The target is a GntR family transcriptional regulator from Bacillota, possibly one domain of it: MFTIDVMSRVPVYEQLIKQVEDQVLKGIMKEGDKMPSVRSLSMELSTNPNTIQKAYMELDRRGILVSVPGKGSFISAEALKIVGNQSKEKLSDLKEIVRKLAYAGVSKSEITDMIEEVYKRI

The starting nanobody, numbered sequentially along its chain: EVQLQASGGGLVQAGGSLRLSCAASGRTSSIFVMAWFRQAPGKEREFVTAITWRAGTTSYTDSVKGRFTISRDNAKNTVYLEMNSLKPEDTAVYYCATTTKIVLTMNPRPEQFDYWGQGTQVTVSS

Modelled complex:
Amino acid sequence: MFTIDVMSRVPVYEQLIKQVEDQVLKGIMKEGDKMPSVRSLSMELSTNPNTIQKAYMELDRRGILVSVPGKGSFISAEALKIVGNQSKEKLSDLKEIVRKLAYAGVSKSEITDMIEEVYKRI
Amino acid sequence: EVQLQASGGGLVQAGGSLRLSCAASGRTSSIFVMAWFRQAPGKEREFVTAITWRAGTTSYTDSVKGRFTISRDNAKNTVYLEMNSLKPEDTAVYYCATTTKIVLTMNPRPEQFDYWGQGTQVTVSS
Repeated sequence: MFTIDVMSRVPVYEQLIKQVEDQVLKGIMKEGDKMPSVRSLSMELSTNPNTIQKAYMELDRRGILVSVPGKGSFISAEALKIVGNQSKEKLSDLKEIVRKLAYAGVSKSEITDMIEEVYKRI
Repeated sequence: EVQLQASGGGLVQAGGSLRLSCAASGRTSSIFVMAWFRQAPGKEREFVTAITWRAGTTSYTDSVKGRFTISRDNAKNTVYLEMNSLKPEDTAVYYCATTTKIVLTMNPRPEQFDYWGQGTQVTVSS
């Protein structure tokens, strides 16, 4: 079963980008790992090659991949740092969500309990 | 769920050949990649070769290039490893492995594989 959901409203190329970012963040993909060719991955996922290429180009633009002519695309030395910084930007979003929950009467202890549950499962 | 059955191991003299098979059963339509790993006594399990299921793209660790050939028969849900010019250093338990997750690297690691066969012993005598 592939992890790409063609029934989702999220574009397939965005799903692929998020999969790469998640695997880098979790340490599943590491600096120097070689990406499958666009053609190979297109065949494996039954997805238009242009969609795969668009995802690879965007990851390259973000610095997560580095393209080596004649050799393919590889996870860059900066990939974990870049992906980690993107995750930290979500702290501002979290702060705003917590503010709205507090206005709605959700207690600090309820929120703290949820945080503890999340960290226990990591 | 995927079950794997590896076979074809044995004892062979240096310079000889063996053919390993790995048959997959269960939910095989979702297989993304099939791989062979090996574990020599006292060593960590190491990548040997892999083949992607639909495209048939192969990769090999450097020490086996030109000597080992992986192939697939999707109709039988089976991969084969032809091992030629065997060396004592090739002595190991050979494991086939697969996953249904997207493997986005040509440098596969054991942690990327969810389903493992029991292994088959290959012994190369000098």

Every structure and change in binding described here is a model's prediction, not an experimental observation.

The first candidate makes the substitution M106P in the binder's CDR3. The model cannot place the starting design reliably, so M106 has no known partners. The candidate comes out behind in the prediction and is just as hard to place. Proline stiffens a loop and removes a backbone NH, but no contacts show whether that matters here.

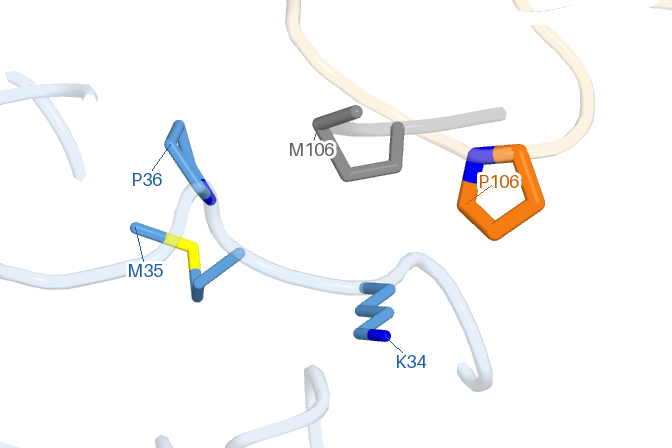
M106P beside target residues K34, M35 and P36, with the old side chain in gray, the new one in orange and the target in blue. The close-ups each come from a single predicted structure, whose polar contacts are dashed; some don't hold up in repeat predictions, and the text doesn't count them.

Next, M106P is combined with W53K in CDR2 and R109K in CDR3, again at positions with no established contacts. By the model, this trio is less likely to bind than the start. The pose stays uncertain, and no single substitution can be blamed.

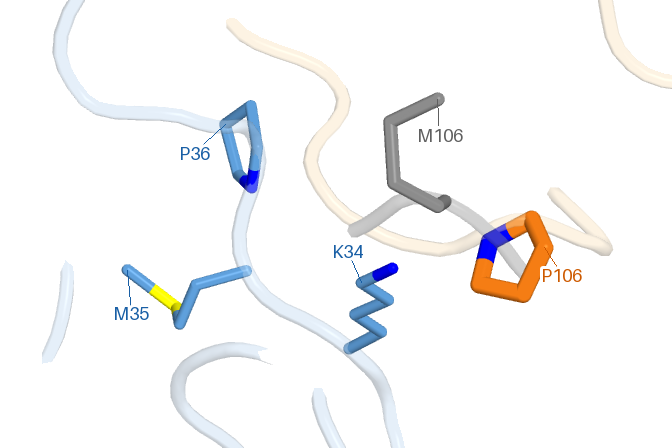
M106P from the triple substitution, near the target's K34, M35 and P36.

R109L alone trades a positive charge, whose partners are unknown, for a hydrophobic side chain. It falls behind in the prediction, with no dependable pose to explain why.

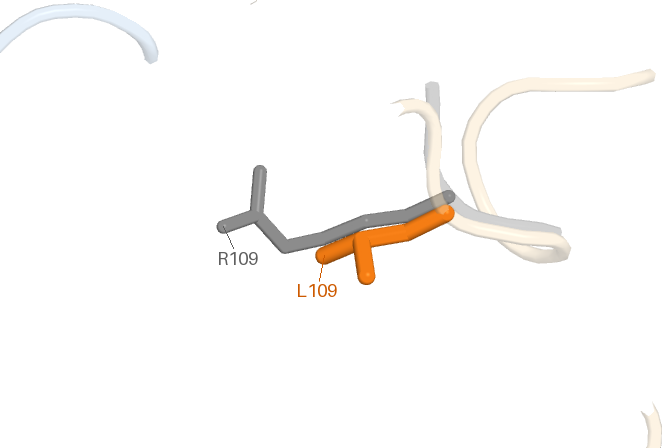
R109L, with the old binder laid onto the new pose and no target residue close enough to draw.

L104N replaces a CDR3 leucine, also without defined contacts, with a polar amide. The model rates it less likely to bind and still cannot place it. Losing hydrophobic surface may be the cost, though that is a guess.

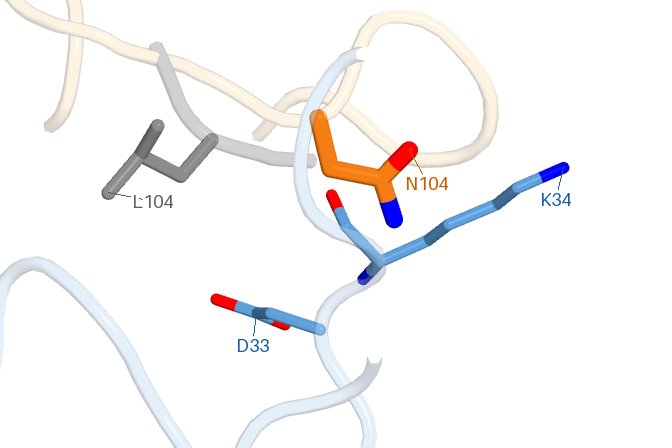
L104N near the target's D33 and K34, with the old binder laid onto the new pose.

In CDR2, T52R swaps a short threonine with no known partner for a long, positively charged arginine. This candidate comes out ahead in the prediction and becomes the incumbent, the design to beat. A credible pose now appears, with R52 resting against the target's P36. Arginine's reach may give the loop a foothold that threonine could not.

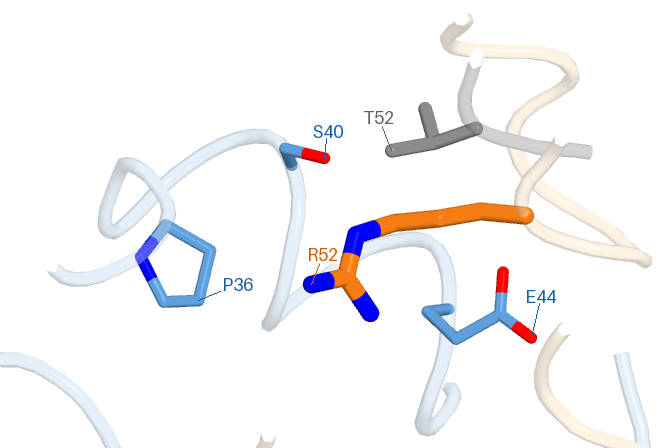
T52R with the target's P36, S40 and E44.

With R52 carried forward, I102L alters a CDR3 residue that touches the target's Q15, L16, Q19 and L45 and hydrogen-bonds to Q19 through its backbone. The result is less likely to bind, by the model. Leucine keeps most of those contacts, giving up Q15 and picking up T3 and I4. That exchange does not clearly explain the loss.

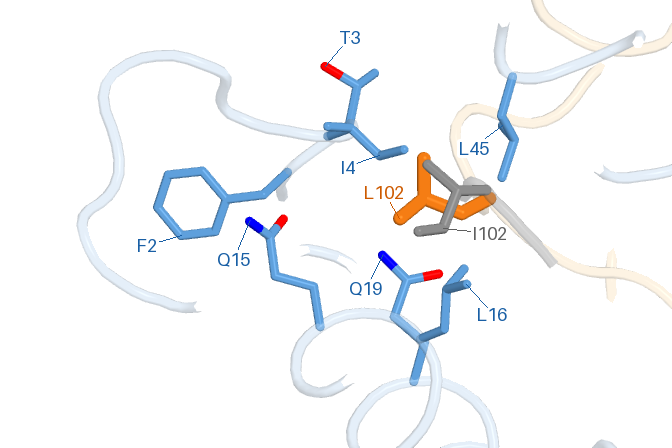
I102L among target residues including T3, I4, Q15, L16, Q19 and L45.

R52N puts a shorter, neutral side chain in place of the arginine lying on the target's P36. It lands far behind the incumbent in the prediction, and the model loses track of the pose. As with threonine, the missing length or charge could be responsible.

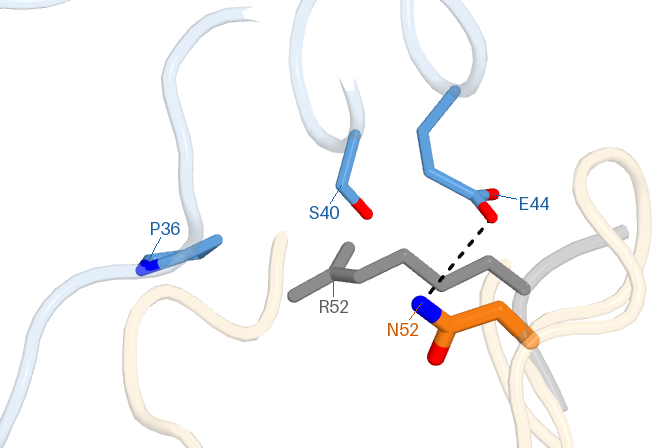
R52N near the target's P36, S40 and E44.

I102V trims one carbon from the isoleucine nestled against the target's Q15, L16, Q19 and L45. By the model, binding becomes much less likely. No reliable pose survives, which suggests that this partly hydrophobic patch needs more bulk than valine offers.

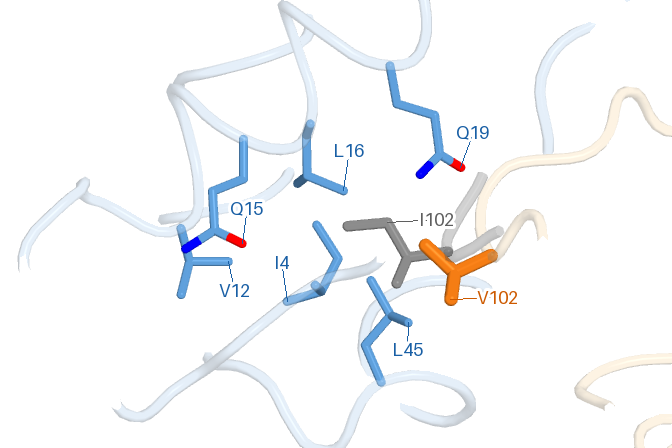
I102V with target residues including Q15, L16, Q19 and L45.

Next door, the binder's K101 leans on the target's Q23, and K101R changes its shape while keeping its charge. The prediction puts this candidate behind. Arginine retains Q23 and also reaches the target's M1, so the contacts offer no obvious cause. Touching more of the target is not automatically a gain.

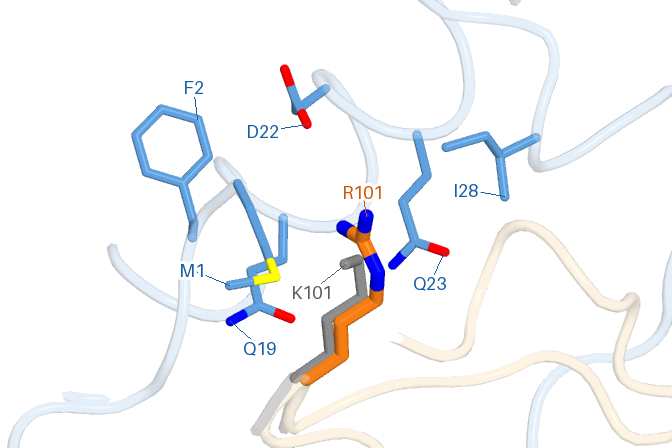
K101R with target residues including M1, F2 and Q23.

I102T gives the position facing the target's L16 and L45 a smaller side chain bearing a hydroxyl. This candidate is far less likely to bind, by the model, and its placement is uncertain. Threonine is about the size of valine and more polar, so the result again points to a need for hydrophobic bulk.

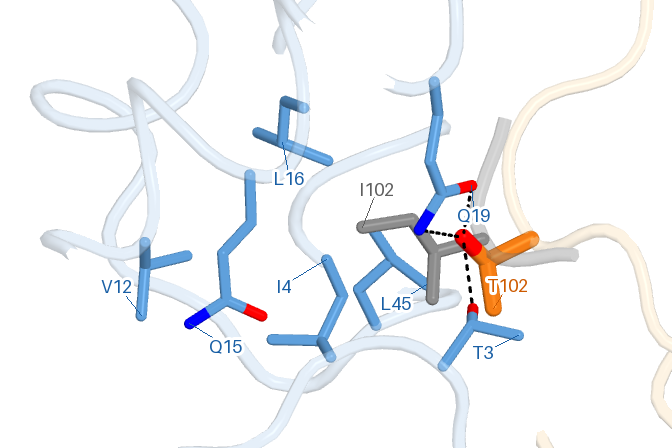
I102T among target residues including I4, L16, Q19 and L45.

The next candidate combines S29I in CDR1 with R52L and R54Y in CDR2. In the incumbent, S29 grazes the target's F2, R52 sits on P36, and R54 touches M1 and E44, with a backbone hydrogen bond to the latter. The combination comes out behind in the prediction and has no trustworthy pose. Removing two positive charges near the acidic E44 may hurt, but the three effects cannot be separated.

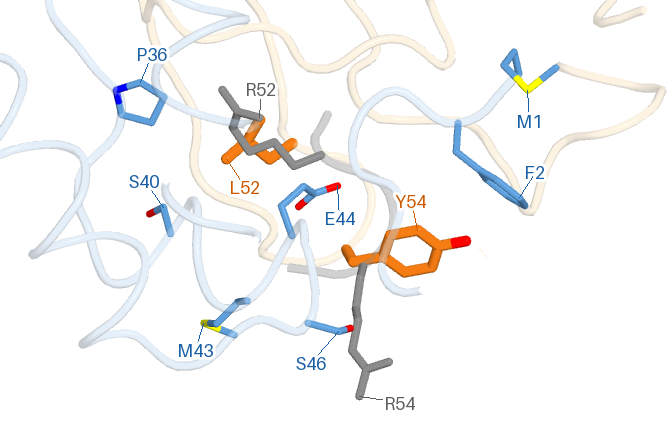
R54Y and R52L with target residues including M1, P36 and E44.

F32W enlarges a CDR1 aromatic that lies against the target's E44 and L45. It comes out far ahead in the prediction and takes over as the incumbent.

Tryptophan touches the same two residues, but the pose shifts. The binder's R52 now forms a salt bridge with E44, and R54 hydrogen-bonds to the backbone of E44. The backbones of R54 and A55 give up their bonds to that glutamate, and K101 leaves the target's Q23. The gain plausibly comes from this rearrangement, especially the new charge pair, more than from the ring itself.

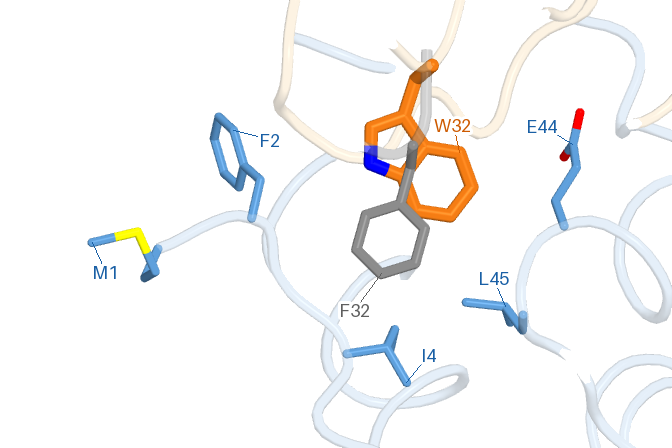
F32W with target residues including E44 and L45.

Built on that design, the following candidate reverses the last substitution with W32F and adds K101Q and I102L. Beforehand, W32 touches the target's E44 and L45, while K101 and I102 both rest on F2, with I102 also pairing with it backbone to backbone. The model finds this candidate more likely to bind, making it the new incumbent.

F32 keeps E44 but not L45. Q101 touches the target's M1 and hydrogen-bonds to the backbone of F2, while L102 preserves the backbone pairing and lies against F2, I4 and Q19. A better grip on the target's N-terminus is a reasonable explanation, though no one substitution can claim it. I102L lost on its own in the earlier pose, so its value may depend on its surroundings.

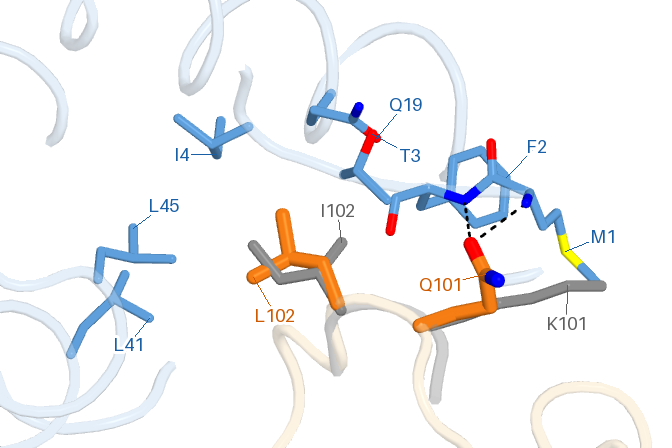
I102L and K101Q with target residues including M1, F2, I4 and Q19.

M106A shortens a methionine that now lies along the target's K34, M35 and P36 and shares a backbone hydrogen bond with K34. The prediction puts it far behind, with no settled pose. Alanine could make the same backbone bond, so the lost side-chain packing is the likelier cause.

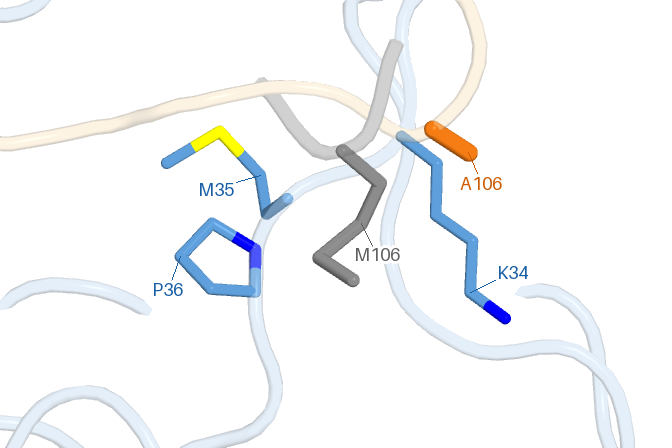
M106A beside the target's K34, M35 and P36.

R52M keeps a long side chain but removes the charge from the residue that touches the target's P36 and forms the salt bridge with E44. By the model, it is much less likely to bind. Methionine settles against S40, L41 and E44, and the binder gains backbone hydrogen bonds to E44 and Q23. However, the salt bridge is gone, as are the bonds from the binder's Q101 and L102 to the target's F2. Length alone appears insufficient.

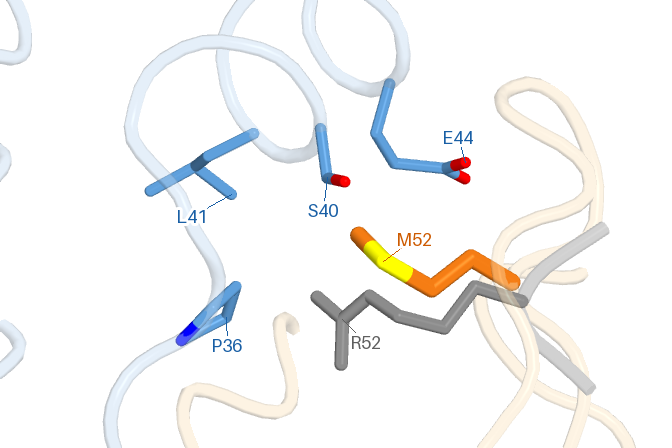
R52M with the target's P36, S40, L41 and E44.

R52D replaces that same arginine, the partner of P36 and E44, with a short acid. It trails far behind in the prediction and cannot be placed with confidence. Repulsion from E44 probably adds to the loss of reach and positive charge.

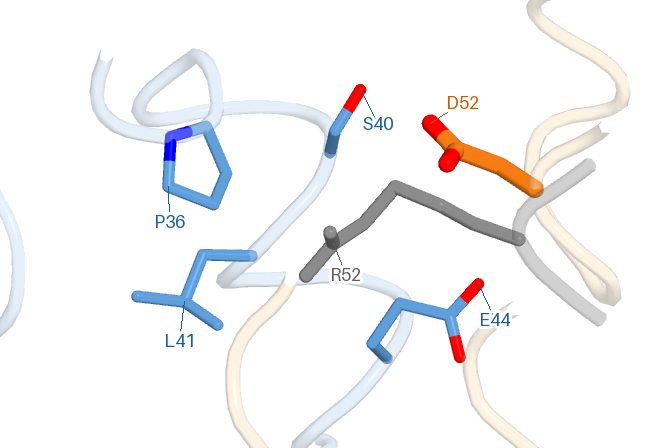
R52D with the target's P36, S40, L41 and E44.

The best design overall carries T52R, K101Q and I102L, with phenylalanine restored at position 32. It has a confidently modelled interface and comes out far ahead of the start in the prediction.

Its sequence is: EVQLQASGGGLVQAGGSLRLSCAASGRTSSIFVMAWFRQAPGKEREFVTAIRWRAGTTSYTDSVKGRFTISRDNAKNTVYLEMNSLKPEDTAVYYCATTTQLVLTMNPRPEQFDYWGQGTQVTVSS

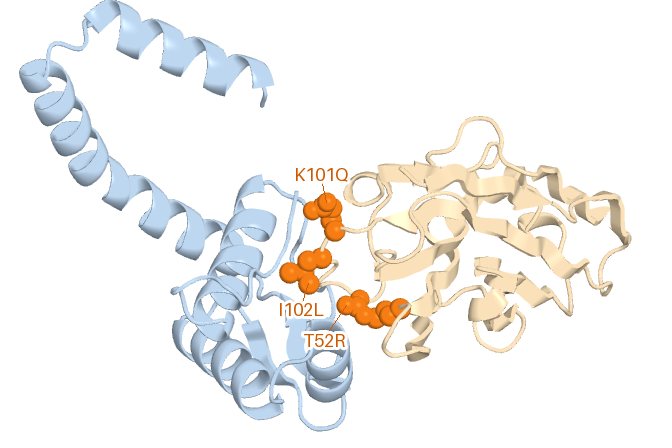
The whole final complex, with the target pale blue, the binder pale orange and the side chains that differ from the start as orange spheres.

For this target, the predictions favor an arginine at binder position 52, long enough to lie on P36 and charged to pair with E44. The binder's F32, R54 and A55 also gather around that glutamate, and T57 hydrogen-bonds to the target's S40. Either phenylalanine or tryptophan can serve at 32, depending on context.

In CDR3, they favor glutamine at 101 together with leucine at 102, both hydrogen-bonded to the backbone of the target's F2, and a methionine at 106 stretched along K34 to P36. The binder's L104 covers a largely hydrophobic patch formed by L16, Q19, V20, M29 and L41, while R109 makes a salt bridge with D33 despite the like charge of nearby K30. Both seem worth keeping, although they were varied only before a pose emerged.

The model argues against neutral or acidic residues at 52, small or polar ones at 102, and alanine or proline at 106.